Scientist: Which surface does our nanobody cover on the target, a DUF2141 domain-containing protein from Spirosomataceae?

Colleague: Mostly a face of beta strands, with a little of the adjoining loops. The structures are computed, as is every verdict on whether an edit helps, harms or preserves binding; nothing is measured.

Scientist: Here is the target: MSIFLAALLALPRPAPNPPNKATLTVEIRNIRDNEGRIQLGLFKPSAGFPDKAKPFDTRMIAATKGSVQLVFAVEPGEYALAAYHDINSNGKLDTRLLGIPKEPYGFSNNVRPRMSAPSFADCKVVIGHDNKVIHIQLK

And the starting nanobody, our first parent: EVKLVESGGGLVQPGGSLRLSCAASGSISSLQAVGWYRQTPGKQRDLVADIYNDGIKQYGDSVKGRFTISRDNTKNTVYLQMNSLKPEDTAVYYCYGFDRDFKEYWGQGTQVTVSS

Here is the predicted structure of the unmutated complex.
Amino acid sequence: MSIFLAALLALPRPAPNPPNKATLTVEIRNIRDNEGRIQLGLFKPSAGFPDKAKPFDTRMIAATKGSVQLVFAVEPGEYALAAYHDINSNGKLDTRLLGIPKEPYGFSNNVRPRMSAPSFADCKVVIGHDNKVIHIQLK
Amino acid sequence: EVKLVESGGGLVQPGGSLRLSCAASGSISSLQAVGWYRQTPGKQRDLVADIYNDGIKQYGDSVKGRFTISRDNTKNTVYLQMNSLKPEDTAVYYCYGFDRDFKEYWGQGTQVTVSS
């Protein structure tokens, strides 16, 4: 066999990359009842994340006690995620009269809110060419 | 405002096939997802299948391998090919979608009956 034919097999086979997207699987955990919807927003870098930015992409599914999985096909890049359990189906995170959030929520990297919403940097998930699985715990 | 209209339901024998169609009055590409839920009397609606704008598909566990969802943006229509039908697939099938603001859209439903 000529050495030129062997060289064709030496290169790593590039992943089939049209459309140049990876699969991001998000498991939303700690869903406490079957009422309402689980809403998931996927965000690109923004100072307005999460409440003053428009999500780049979204997912929604009927709530199932325990956990659900939601999947995105995304280009490599930096992303952050916010999840809400909209129990009353009003499409927004309800605030109690005392200013305490009424409905469960969560962020990528399971960041705990303090005085204000977490930053994009706190919630950052880096997606390369490989598929990725992350978990978001609602609280 | 998007309106969803189902068609293709009917009576079929076990092991048979049906193809459901869901036509949208507005642009179907304005929805983040379009798909199907089904409901039997006295039960809540269960996800059958949906397809997102990025091409990701989801199926309910009971229909994986038997049902196939597809989208034709030029006809503004989503199809559900249902093969190897079982009596347990008997239900009203609703076309369903949501937009980026999480607003939901429901069709009127089409009956599928799988019986000898």

Numbering is sequential along each chain, with no antibody scheme. Each round edits the parent, the best design so far. What about Y to W at position 52 and F to L at 98?

Colleague: Y52 in CDR2 rests on target R59, and F98 in CDR3 on R59 and M60. Predicted binding is much weaker, with no reliable placement. The bulkier W may not fit, or L may cover too little.

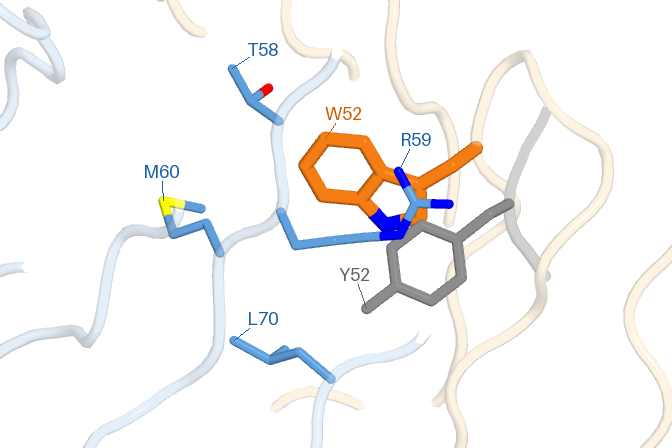
Y to W at 52 near target R59 and M60, with the old side chain gray, the new orange and the target's residues blue. Dashes in these pictures mark polar contacts in a single prediction; only those that persist from model to model count as bonds in the text.

Scientist: Next, I to D at 56, Y to R at 96 and F to Y at 98?

Colleague: I56 in CDR2 lies against target V71 and A73, Y96 in CDR3 grazes R37 and M60, and F98 covers R59 and M60. Predicted affinity falls sharply, and the pose is uncertain. A charge against nonpolar V71 could be costly, as could arginine near R37.

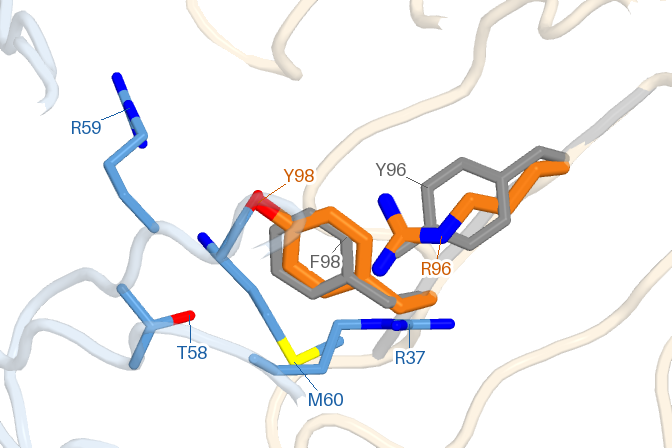
F to Y at 98 and Y to R at 96, with target R37, R59 and M60.

Scientist: And I to T at 56 with R to K at 100?

Colleague: I56 has its V71 and A73 contacts, while R100 in CDR3 only brushes target P55 and T58. Predicted binding is reduced. T56 keeps A73 and hydrogen-bonds to R59 but loses V71, and K100 makes no lasting contact. The polar bond may not repay the lost packing.

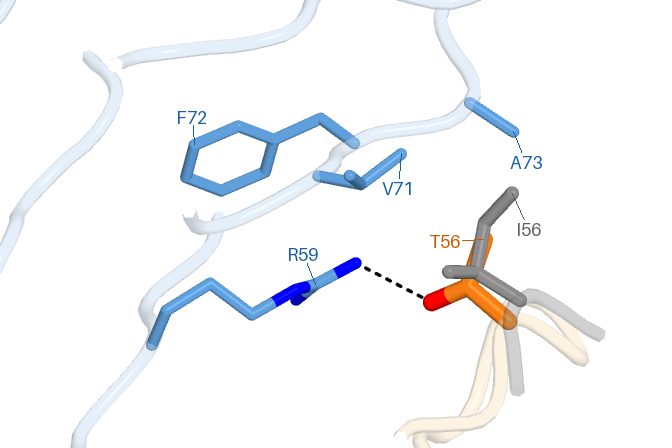
I to T at 56, with target R59, V71 and A73.

Scientist: What of Y to G at 52, I to L at 56 and F to A at 98?

Colleague: Those residues cover target R59, M60, V71 and A73. Predicted binding is far weaker, and no dependable complex emerges. Removing two rings probably hollows out the interface.

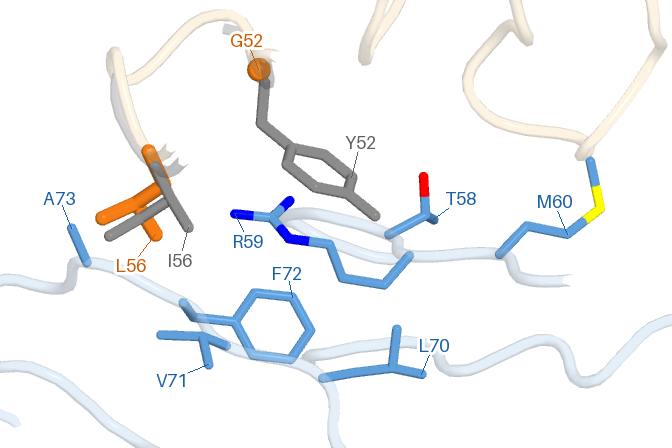
I to L at 56 and Y to G at 52, with target R59, V71 and A73.

Scientist: F to Y at 102 alone?

Colleague: F102 in CDR3 sits on target Q39, T58 and M60. Predicted binding is essentially unchanged, so the parent stays. Y102 touches the same residues, suggesting that the ring does the work and the hydroxyl is merely tolerated.

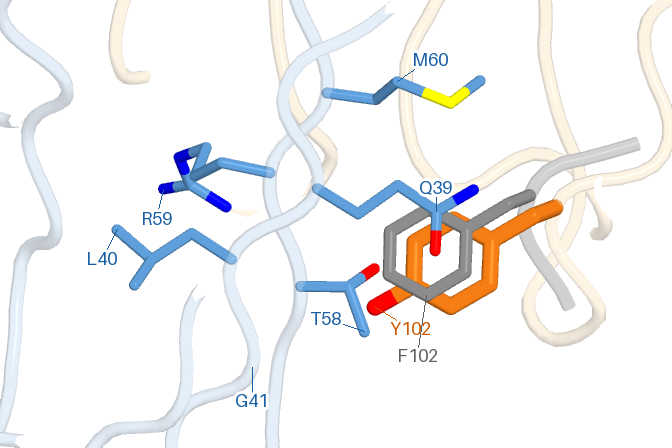
F to Y at 102, with target Q39, T58 and M60.

Scientist: How about Y to N at 52 and D to Y at 54?

Colleague: Y52 leans on target R59. D54 in CDR2 forms a salt bridge with R59, packs against A73 and hydrogen-bonds to its backbone, despite the like charge of D57 nearby. Predicted affinity falls steeply, leaving no credible pose. R59 would lose both a ring and a countercharge, which may explain it.

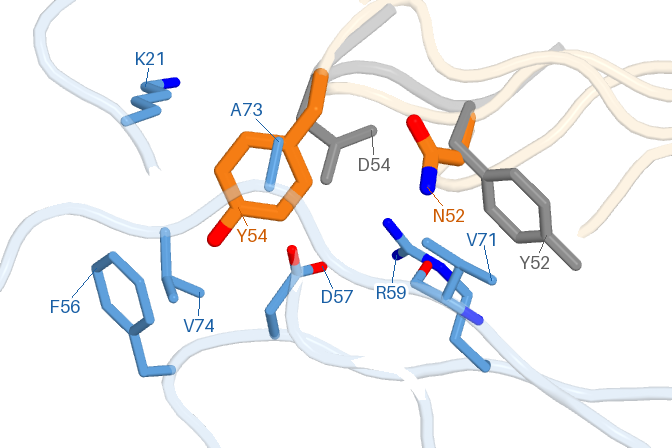
D to Y at 54 and Y to N at 52, with target D57, R59 and A73.

Scientist: Take Y to N at 52, F to N at 102 and E to I at 104.

Colleague: Y52 meets target R59, and F102 meets Q39, T58 and M60. E104 in CDR3 pairs with R37's charge and touches M60. Predicted binding is greatly reduced, with no trustworthy placement. Two rings and a salt bridge go together, so the blame cannot be divided.

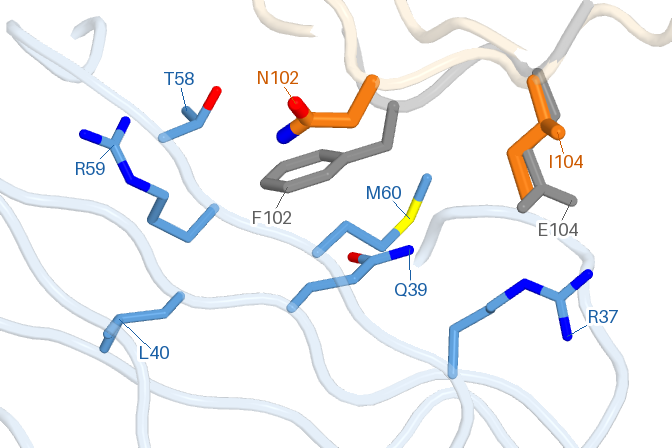
F to N at 102 and E to I at 104, with target R37, Q39 and M60.

Scientist: What does F to M at 98 do?

Colleague: F98 lies over target R59 and M60. Predicted binding is improved, and this becomes the parent. M98 contacts T58 and M60, while binder D101 gains a salt bridge to target K54. A flexible nonpolar chain may fit here better than a rigid ring, letting the loop settle.

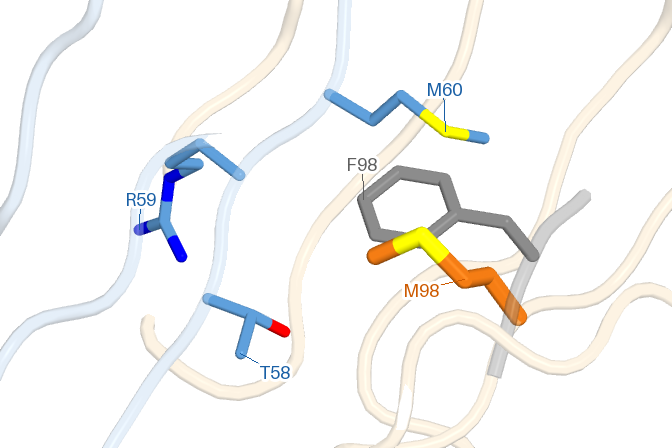
F to M at 98, with target T58, R59 and M60.

Scientist: Then D to L at 54 and E to Y at 104?

Colleague: These acids pair with target R59 and R37, respectively. Predicted affinity falls a long way, and the pose is unresolved. Neutral side chains cannot make those salt bridges, so at least one probably matters.

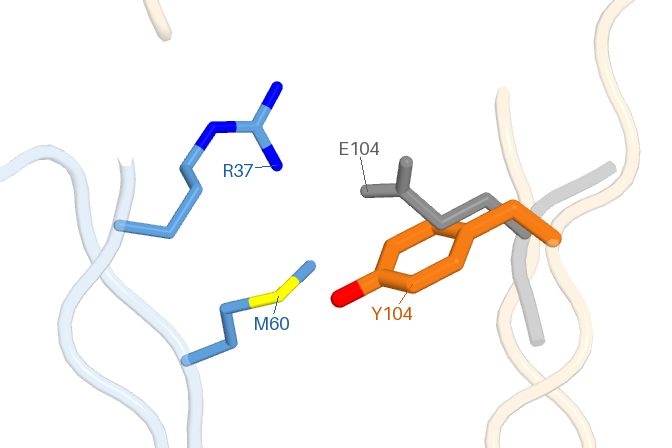
E to Y at 104, with target R37 and M60.

Scientist: And I to L at 56, R to H at 100 and F to Y at 102?

Colleague: In this parent, I56 touches target V71, F72 and A73. R100 rests on K54 and hydrogen-bonds to P55's backbone, and F102 contacts Q39, L40, T58 and M60. Predicted binding is much weaker, with no convincing placement. Y102 was tolerated alone, so suspicion falls on L56 or H100.

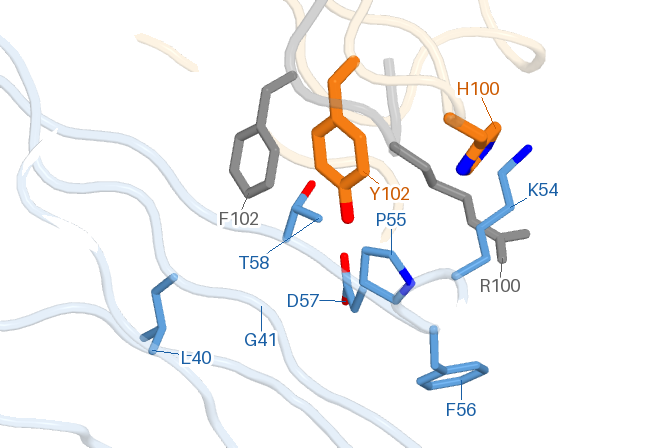
F to Y at 102 and R to H at 100, with target K54, P55 and T58.

Scientist: Suppose D to L at 99 and R to L at 100.

Colleague: D99 in CDR3 skims target T58, and R100 lies against K54 and P55. Predicted affinity rises, and both edits carry forward. L99 still only skims T58, but L100 packs against K54, D57 and T58, with a backbone hydrogen bond to T58. Binder Y96 gains packing on target M60, while D101 loses its salt bridge. Removing a positive charge beside K54 may help, though neither edit is isolated.

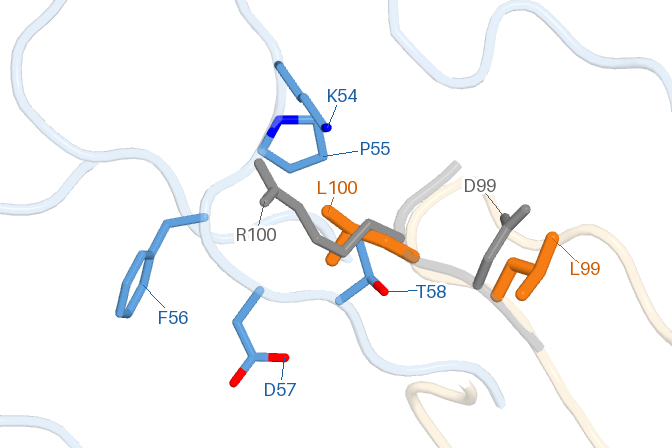
R to L at 100 and D to L at 99, with target K54, D57 and T58.

Scientist: Y to G at 52 by itself?

Colleague: Y52 now both rests on target R59 and hydrogen-bonds to M60's backbone. Predicted binding is drastically reduced, and no reliable pose remains. Glycine has no side chain and loosens the backbone, so this points to tyrosine as an anchor.

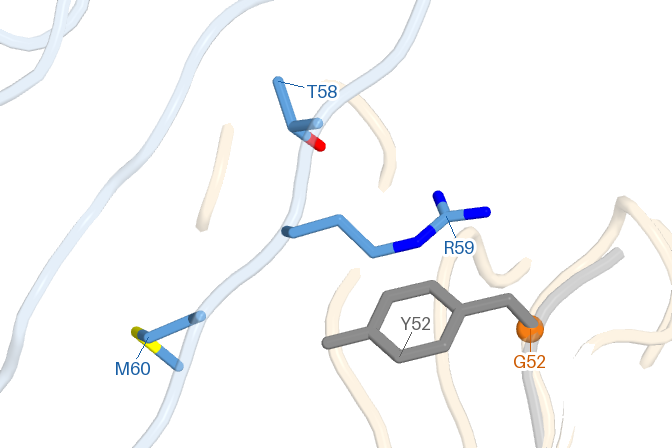
Y to G at 52, with target T58, R59 and M60.

Scientist: What about Q to N at 32, L to K at 99 and L to I at 100?

Colleague: Q32 in CDR1 hydrogen-bonds to target D57, L99 grazes T58, and L100 covers K54, D57 and T58. Predicted binding is stronger, making this the parent. N32 bonds to D57, T58 and T58's backbone. I100 trades K54 for P55 and keeps its backbone bond, while K99 hardly touches the target. The shorter amide may suit this polar spot, but the three edits share the credit.

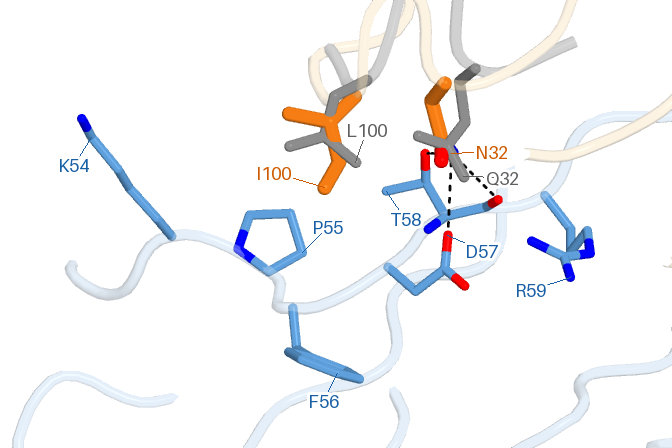
L to I at 100 and Q to N at 32, with target P55, D57 and T58.

Scientist: Now Y to I at 96, F to D at 102 and E to Y at 104?

Colleague: Y96 brushes target R37 and M60, F102 covers Q39, T58 and M60, and E104 pairs with R37. Predicted affinity falls heavily, and the placement is uncertain. Putting a charge against M60 while giving up the salt bridge is a plausible cause.

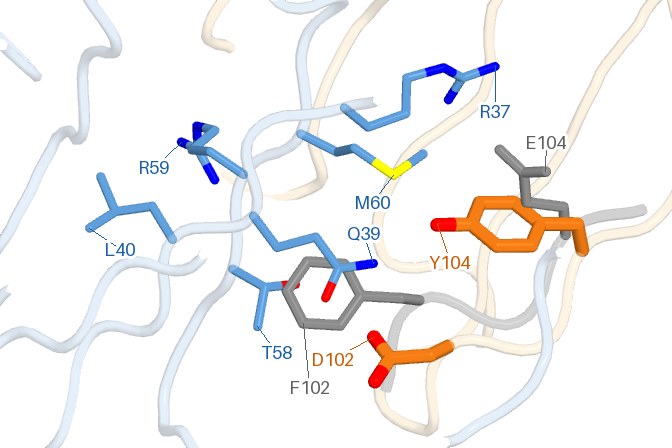
F to D at 102 and E to Y at 104, with target R37, Q39 and M60.

Scientist: And Y to N at 52 alone?

Colleague: Y52 still has target R59 and its bond to M60's backbone. Predicted binding is far weaker. N52 touches R59 but loses the bond. Binder M98 picks up R59, and I56 loses target F72. Asparagine is probably too short to replace tyrosine's ring and reach.

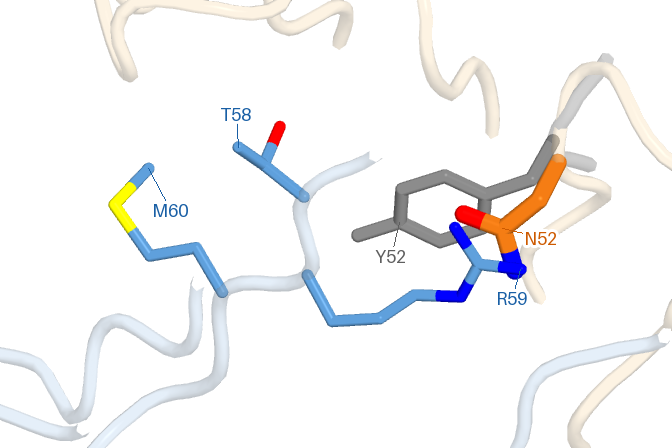
Y to N at 52, with target T58, R59 and M60.

Scientist: Consider Y to G at 52, Q to F at 58 and F to N at 102.

Colleague: Y52 holds target R59 and M60, and F102 covers Q39, T58 and M60. The binder's Q58, in CDR2, grazes M60, I61 and L70. Predicted binding is severely reduced, and the nanobody sits differently. G52 brushes target R29, F58 lies on E27, S67, V68 and Q69, and N102 bonds to N109 and touches I134. Without the two original rings, the old site probably cannot hold it.

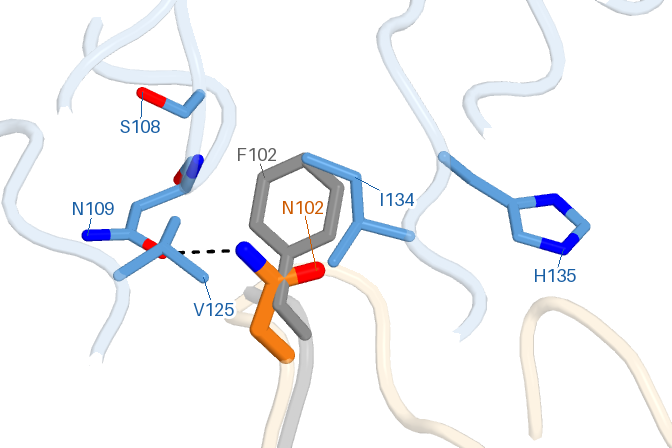
F to N at 102, with target S108, N109 and I134.

Scientist: Which design comes out best overall?

Colleague: The one carrying N32, M98, K99 and I100. Its modelled interface is confident, and predicted binding is much stronger than at the start: EVKLVESGGGLVQPGGSLRLSCAASGSISSLNAVGWYRQTPGKQRDLVADIYNDGIKQYGDSVKGRFTISRDNTKNTVYLQMNSLKPEDTAVYYCYGMKIDFKEYWGQGTQVTVSS

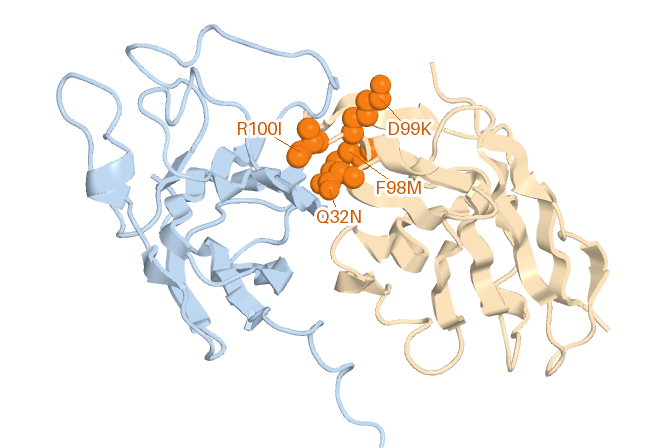
The final complex, with the target pale blue, the binder pale orange and side chains that differ from the start as orange spheres.

Scientist: So what does this target want from a binder?

Colleague: The predictions favor tyrosine at 52 against target R59 and M60, flexible methionine at 98 on M60, and an aromatic ring at 102 over Q39, T58 and M60. Edits tried only in combination suggest keeping acids at 54 and 104 for R59 and R37, and isoleucine at 56 for V71 through A73. They also support a small amide at 32 and a branched nonpolar residue at 100 beside D57 and T58. Position 99 appears permissive. The predictions argue against shrinking Y52 and, less directly, against removing the acids or putting charges on the nonpolar patches.